# Minibinder design against a CSD domain-containing protein

A tryptophan marked the binding site on the target, a CSD domain-containing protein. It lay on the strands with three phenylalanines, forming an aromatic patch bordered by lysines and an aspartate.

Target sequence: MAVQGTVKWFNAEKGFGFISPDNGGADVFVHYSEIQSNGYRTLEENQRVEFEIGQGQKGPQAQAVRPL

Starting minibinder, 91 residues: SEEEEEEGGLSDEQVDDIEIRFGLIITKYGYKKRSAENIEAAVNKIAKIAKKYKLKIDVDELRKVIKKGSFSQIMKFLSKVVEEAQKEQNQ

Modelled complex:
Amino acid sequence: MAVQGTVKWFNAEKGFGFISPDNGGADVFVHYSEIQSNGYRTLEENQRVEFEIGQGQKGPQAQAVRPL
Amino acid sequence: SEEEEEEGGLSDEQVDDIEIRFGLIITKYGYKKRSAENIEAAVNKIAKIAKKYKLKIDVDELRKVIKKGSFSQIMKFLSKVVEEAQKEQNQ
């Protein structure tokens, strides 16, 4: 089930960051491998995204992250 | 490069894991709800991880950064702590 949110922080060198969901839920971790993009798998601060919240090895994480 | 004894160093994977754990602590306790209780909880959890991995962290400076910093500023401070430790331990 997809949700929308805003990238709180993303470090392109390390390949991870955190997304703040619009629904007021807790910020979720995102790994660069989950970014669906035609170019570089990176995100920018304040970027709008659509994503799913799933369970990863480290707990909840953003999956299928698509820039809007 | 020489194959010396490899003791207690931090792999790149461990550095990433520690930084992610720090980020999760900050998102939960840190910059959104800056009560004294939350700030101390974040400091204590980060300090415990730092002790486990023998990271050198200035707890007073950590507290100041969590109290006043943006998420980016806090993560920059913490990443520097972990990366300096990796560099030192991998010599």
């Amino acid at each position: 089930m997809a949700v929308q949110g805003t990238v709180k922080w993303f470090n392109a060198e390390k390949g991870f960051g955190f997304i703040s969901p619009d629904n007021g839920g807790a910020d979720v971790f995102v790994h660069y491998s989950e970014i669906q993009s035609n170019g570089y798998r990176t995100l920018e601060e304040n970027q709008r995204v659509e994503f799913e919240i799933g369970q990863g090895q480290k707990g909840p994480q953003a999956q299928a992250v698509r820039p809007l | 490069s020489e194959e010396e004894e490899e003791e207690g160093g931090l792999s790149d994977e461990q550095v990433d894991d520690i930084e992610i754990r720090f980020g999760l602590i900050i998102t939960k306790y840190g910059y959104k709800k800056r009560s004294a209780e939350n700030i101390e909880a974040a400091v204590n959890k980060i300090a415990k991880i730092a002790k486990k991995y023998k990271l050198k962290i200035d707890v007073d400076e950590l507290r100041k950064v969590i109290k006043k910093g943006s998420f980016s500023q806090i993560m920059k401070f913490l990443s520097k702590v972990v990366e300096e430790a990796q560099k030192e331990q991998n010599q």

All structures and binding effects described here were computed, not measured.

The starting binder met the target's Trp9, Phe16, Phe18 and Phe29 with helices 2 and 5, and formed salt bridges to the target's Lys14, Asp27 and Lys58. Each step applied two edits to the parent, the best binder so far, so each outcome belonged to the pair.

Step 1. Binder glycine 23 was changed to leucine and serine 72 to valine. The old residues had only grazed target Phe18 and Trp9, respectively. Predicted affinity decreased, and the starting design remained the parent. The variant could not be placed reliably on the target, so crowding of the aromatic patch was only a possible explanation.

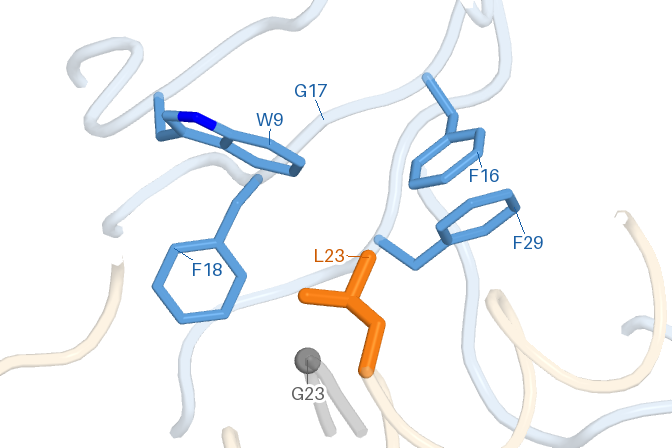
Binder glycine 23 to leucine near target Trp9, Phe16, Phe18 and Phe29, with the old residue in gray, the new in orange and the target's in blue. Dashes in these pictures mark polar contacts in a single prediction; the text goes by what most predictions agree on, which may be fewer bonds.

Step 2. In helix 5, serine 79 went to threonine and glutamate 83 to aspartate. The serine had brushed target Lys14, with which the glutamate formed a salt bridge. The pair was predicted to boost binding and was carried forward. Thr79 packed against Lys14 while Asp83 kept the bridge, suggesting a benefit from engaging both the lysine's hydrocarbon stem and its charged tip.

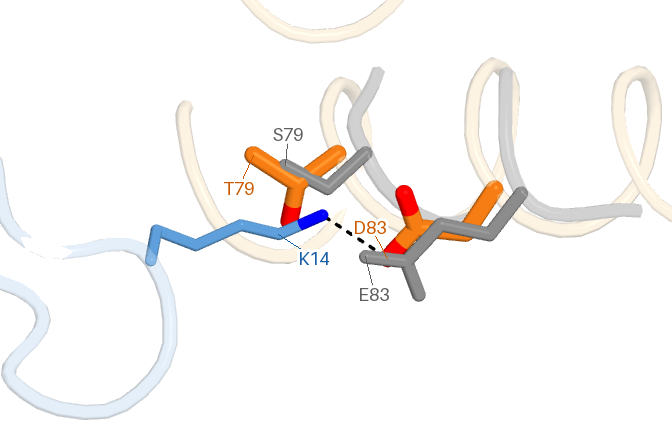
Binder serine 79 to threonine and glutamate 83 to aspartate, beside target Lys14.

Step 3. The edits were isoleucine 20 to valine and tyrosine 31 to aspartate, both in helix 2. The isoleucine had rested on target Phe16, Phe29 and Lys58, while the tyrosine lay against target Lys8 and hydrogen-bonded to Asp27. Predicted affinity was essentially unchanged, and the parent stayed. Val20 kept the same partners, and binder Met75 reached Phe16. Asp31 formed a salt bridge with Lys8 but sat near Asp27, so attraction and repulsion may have cancelled.

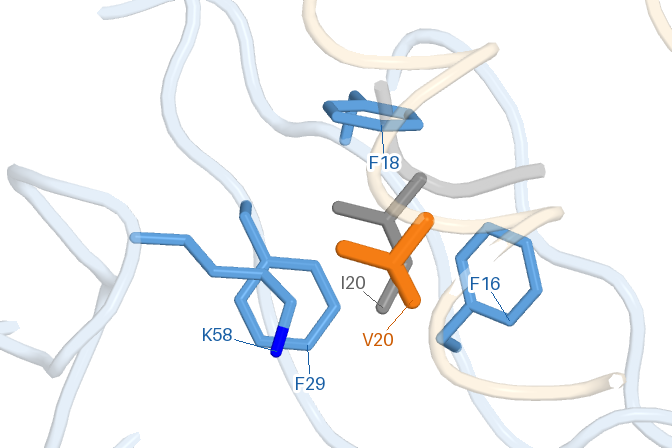
Binder isoleucine 20 to valine, among target Phe16, Phe18, Phe29 and Lys58.

Step 4. Helix 5 received lysine 76 to arginine and threonine 79 to isoleucine. The lysine had made no lasting contact, and the threonine had leaned on target Lys14. Predicted affinity increased, making this the new parent. Ile79 touched both Lys14 and target Trp9, whereas Arg76 found no partner. Added nonpolar packing against the tryptophan was the likelier cause.

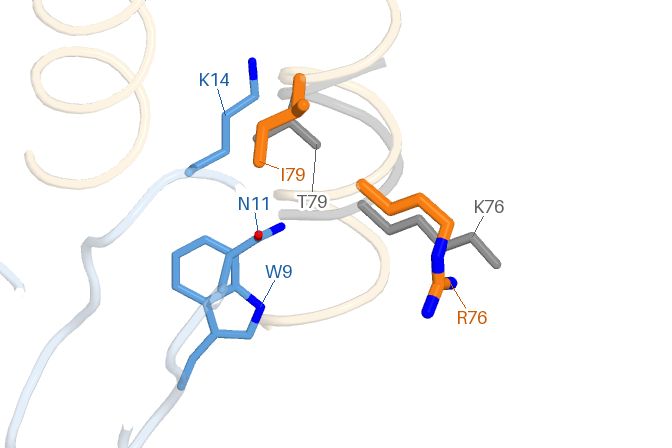
Binder threonine 79 to isoleucine and lysine 76 to arginine, with target Trp9, Asn11 and Lys14.

Step 5. Glutamate 19 in helix 2 was changed to glutamine, and isoleucine 79 back to threonine. The glutamate had packed against target Lys14 and Phe16 and paired with the lysine's charge; the isoleucine had spanned target Trp9 and Lys14. Predicted affinity decreased sharply, and the edits were dropped. Gln19 kept only Phe16, and Thr79 merely skimmed target Trp9 and Asn11. Releasing Lys14 at both positions probably outweighed a new hydrogen bond from binder Ser72 to target Glu45.

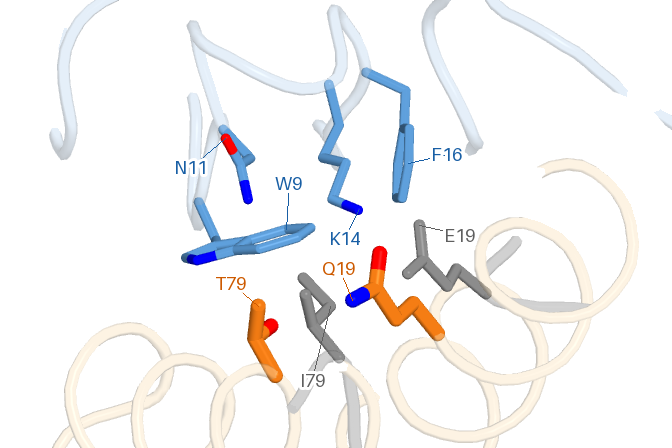
Binder glutamate 19 to glutamine and isoleucine 79 to threonine, with target Trp9, Asn11, Lys14 and Phe16.

Step 6. Leucine 24 in helix 2, which sat on target Phe18, went to phenylalanine. Methionine 75 in helix 5, which covered target Trp9 and Phe16, went to leucine. These edits were predicted to diminish binding and were not kept. Phe24 added contacts with target Phe29, Lys58, Gly59 and Pro60, but Leu75 missed Phe16 and binder Ile79 left target Lys14. The ring's wider reach apparently did not repay the losses along helix 5.

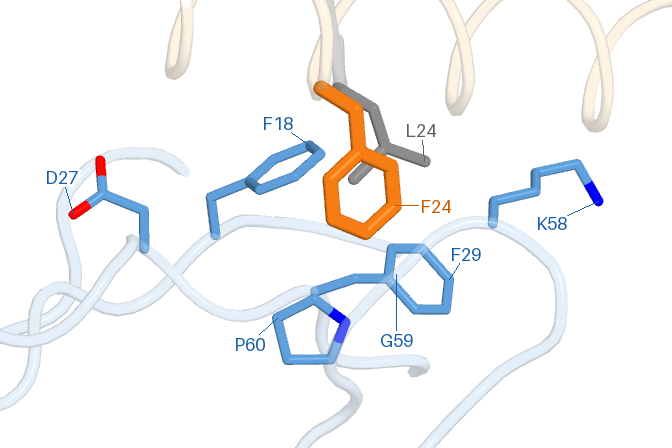
Binder leucine 24 to phenylalanine, near target Phe18, Phe29, Lys58, Gly59 and Pro60.

Step 7. Threonine 27 in helix 2 was changed to isoleucine, and isoleucine 79 to serine. The former had contacted target Phe18 and Asp27, the latter target Trp9 and Lys14. A large decrease in predicted affinity left the parent in place. No dependable model of the complex emerged. Plausibly, serine gave up nonpolar packing, while Ile27 had no hydroxyl to offer Asp27.

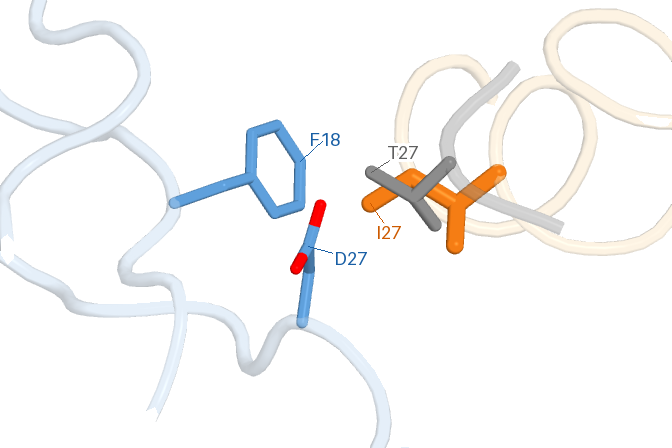
Binder threonine 27 to isoleucine, beside target Phe18 and Asp27.

Step 8. This step took binder glutamate 19 to tyrosine and isoleucine 20 to asparagine. The glutamate had held target Lys14 and Phe16, and the isoleucine target Phe16, Phe29 and Lys58. The pair was predicted to diminish binding greatly and was discarded. Tyr19 retained only Phe16 and Asn20 only Phe29. Binder Ile79 gained Phe16, but binder Lys32 lost its bridge to target Asp27. Lost charge pairing and a polar amide on the aromatic patch probably both hurt.

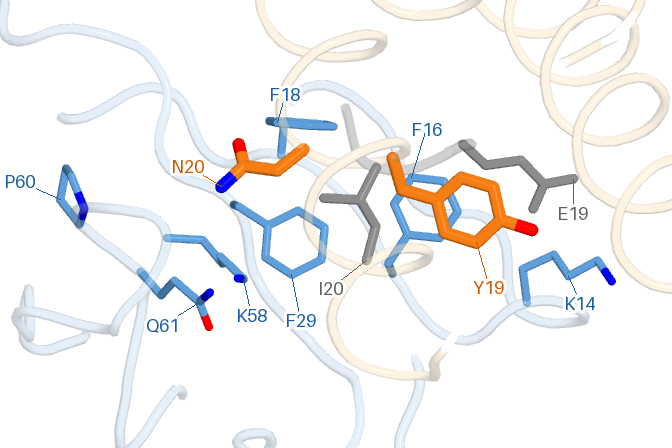
Binder isoleucine 20 to asparagine and glutamate 19 to tyrosine, with target Lys14, Phe16, Phe29 and Lys58.

Step 9. In helix 2, tyrosine 29 went to threonine and tyrosine 31 to lysine. Tyr29 had no regular partner, while Tyr31 had touched target Lys8 and hydrogen-bonded to target Asp27. Predicted affinity increased, and both edits entered the parent. Lys31 packed against Asp27 and took over the salt bridge from binder Lys32, while Thr29 stayed off the target. A better-placed positive charge was the likely benefit.

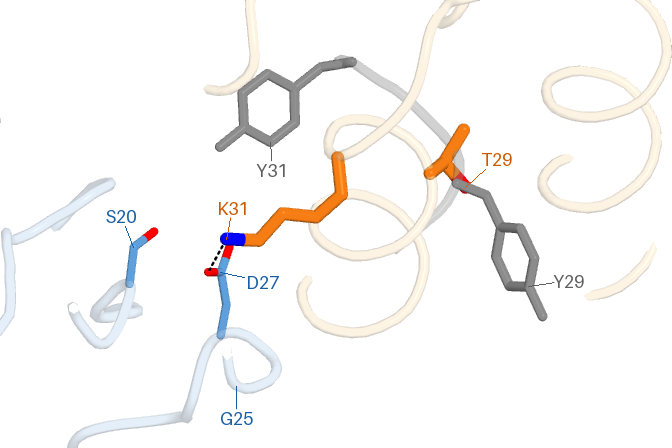
Binder tyrosine 31 to lysine and tyrosine 29 to threonine, with target Ser20, Gly25 and Asp27.

Step 10. Glutamine 14 to alanine and glycine 30 to phenylalanine altered two helix 2 residues that had no sustained contact with the target. Predicted affinity held about level, so the parent was retained. Ala14 remained clear of the interface and Phe30 only brushed target Lys8, presumably too lightly to matter.

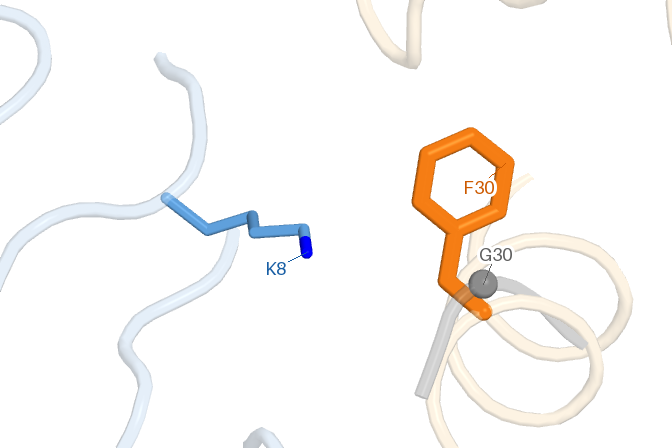
Binder glycine 30 to phenylalanine, near target Lys8.

Step 11. Binder isoleucine 20 was changed to leucine and methionine 75 to tryptophan. The isoleucine had nestled against target Phe16, Phe29 and Lys58, and the methionine against target Trp9 and Phe16. Predicted affinity decreased steeply, and the parent stood. The binder's placement became too uncertain to assign contacts. The bulky indole may not have fitted, and leucine's different branching may also have been costly.

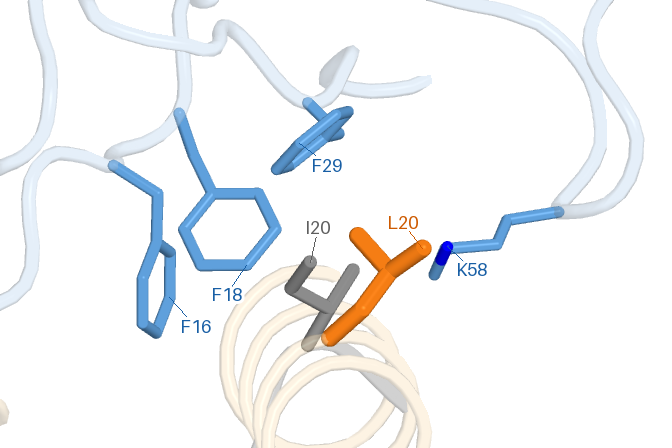
Binder isoleucine 20 to leucine, among target Phe16, Phe18, Phe29 and Lys58.

Step 12. The helix 5 edits were phenylalanine 71 to tyrosine and aspartate 83 to asparagine. The ring had lain against target Lys8, Trp9 and Phe18, and the acid had paired with target Lys14. Together they were predicted to diminish binding strongly, and neither was kept. Tyr71 lost Phe18, Asn83 offered Lys14 only a hydrogen bond, and binder Lys31 lost its bridge to target Asp27. An added hydroxyl and a removed charge seemed enough to disturb both patch and rim.

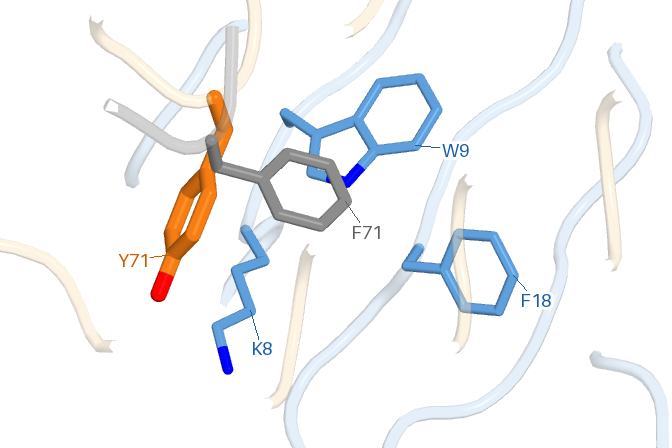
Binder phenylalanine 71 to tyrosine, with target Lys8, Trp9 and Phe18.

Step 13. Aspartate 17 in helix 2 went to proline, and serine 72 to alanine. The aspartate had packed and formed a salt bridge with target Lys58; the serine had scarcely met target Trp9. Predicted affinity decreased greatly, and the variant was set aside. Neither new residue engaged the target, and the binder shifted. Despite some fresh packing, its Ile20 left target Phe16, its Phe71 left target Phe18, and its Lys31 neared the like-charged target Lys8. Besides removing the bridge, proline may have distorted the helix.

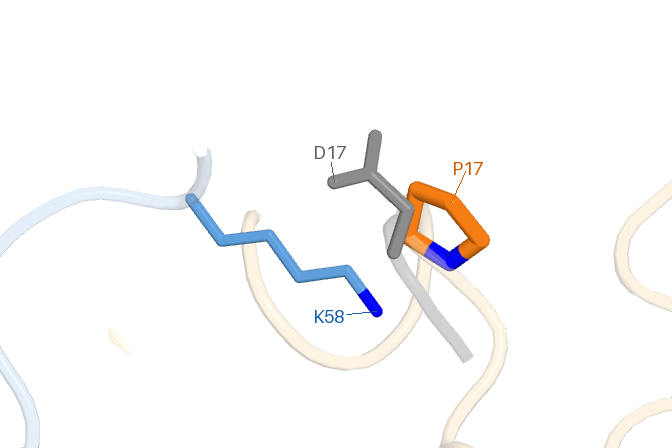
Binder aspartate 17 to proline, beside target Lys58.

Step 14. Binder glutamate 19, which engaged target Lys14 and Phe16, was changed to aspartate, and methionine 75, which lay over target Trp9 and Phe16, to asparagine. The combination was predicted to diminish binding severely and was rejected. Asp19 kept the salt bridge and Phe16 but no longer packed along Lys14. Asn75 touched Trp9 and hydrogen-bonded to target Asn11 but lost Phe16, while binder Ile79 traded Trp9 for Phe16. Polar contacts apparently could not replace the longer side chains' packing.

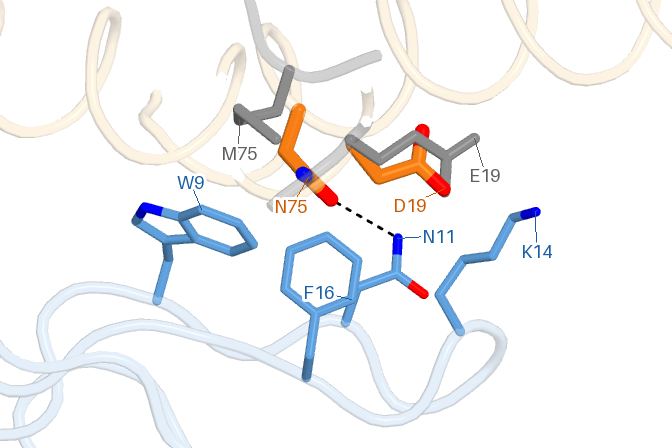
Binder glutamate 19 to aspartate and methionine 75 to asparagine, with target Trp9, Asn11, Lys14 and Phe16.

Step 15. Binder glutamate 19 to aspartate was next paired with lysine 31 to glutamate. The old residues had formed salt bridges with target Lys14 and Asp27, respectively. Predicted affinity decreased sharply, leaving the parent unchanged. Asp19 kept its bridge, but Glu31 disengaged and the binder moved. Its Asp17 lost the bridge to target Lys58, and its Ile20 left target Phe16 and Lys58. Repulsion from Asp27 probably contributed, although an acid at 31 had been tolerated in step 3, where it paired with target Lys8.

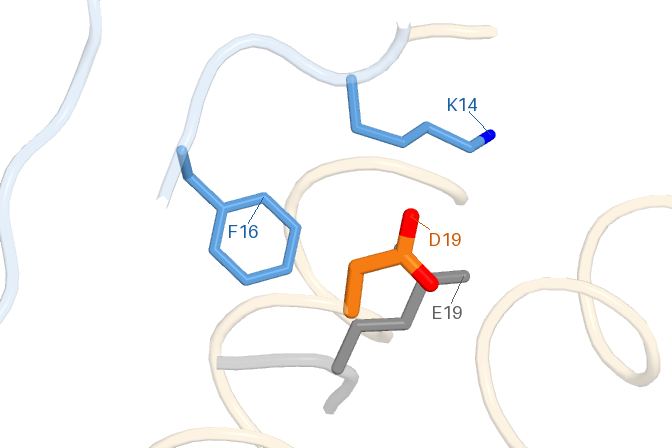
Binder glutamate 19 to aspartate, beside target Lys14 and Phe16.

Step 16. Binder isoleucine 20 went to leucine and aspartate 83 to tryptophan. The isoleucine had contacted target Phe16, Phe29 and Lys58, and the aspartate had bridged to target Lys14. The edits were predicted to diminish binding greatly and were dropped. No trustworthy bound arrangement was found. Tryptophan could not supply the salt bridge, and leucine, shared with step 11, was again a suspect.

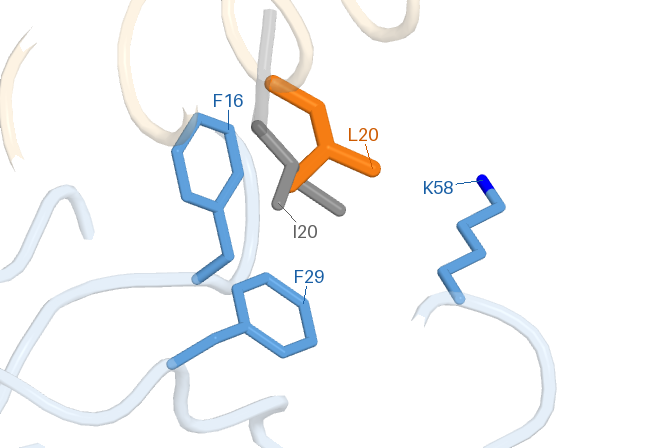
Binder isoleucine 20 to leucine, with target Phe16, Phe29 and Lys58.

The best design came from step 9, with predicted affinity far above that of the start. It carried tyrosine 29 to threonine, tyrosine 31 to lysine, lysine 76 to arginine, serine 79 to isoleucine and glutamate 83 to aspartate, and its interface was modelled with confidence.

Final sequence: SEEEEEEGGLSDEQVDDIEIRFGLIITKTGKKKRSAENIEAAVNKIAKIAKKYKLKIDVDELRKVIKKGSFSQIMRFLIKVVDEAQKEQNQ

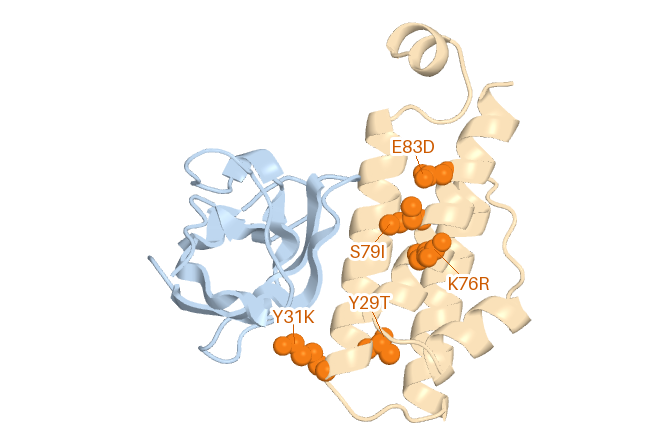
The final complex, with the target in pale blue, the binder in pale orange and side chains that differ from the start as orange spheres.

Over the target's aromatic patch, the predictions favored closely fitted nonpolar side chains. Binder Phe71, a flexible Met75 and Ile79 gathered around target Trp9. A beta-branched residue at binder position 20, isoleucine or perhaps valine, covered target Phe16 and Phe29. Binder Leu24 and Thr27 covered target Phe18, with the threonine also hydrogen-bonding to target Asp27.

At the rim, the predictions favored complementary charges backed by packing: binder Glu19 and Asp83 for target Lys14, binder Asp17 for target Lys58, and binder Lys31 for target Asp27. With the caution that edits came in pairs, they argued against neutralizing those binder acids, shortening Glu19, reversing Lys31 or putting proline at 17. They also disfavored leucine or asparagine at 20, tyrosine at 71, small polar residues at 79, and every replacement tried for Met75.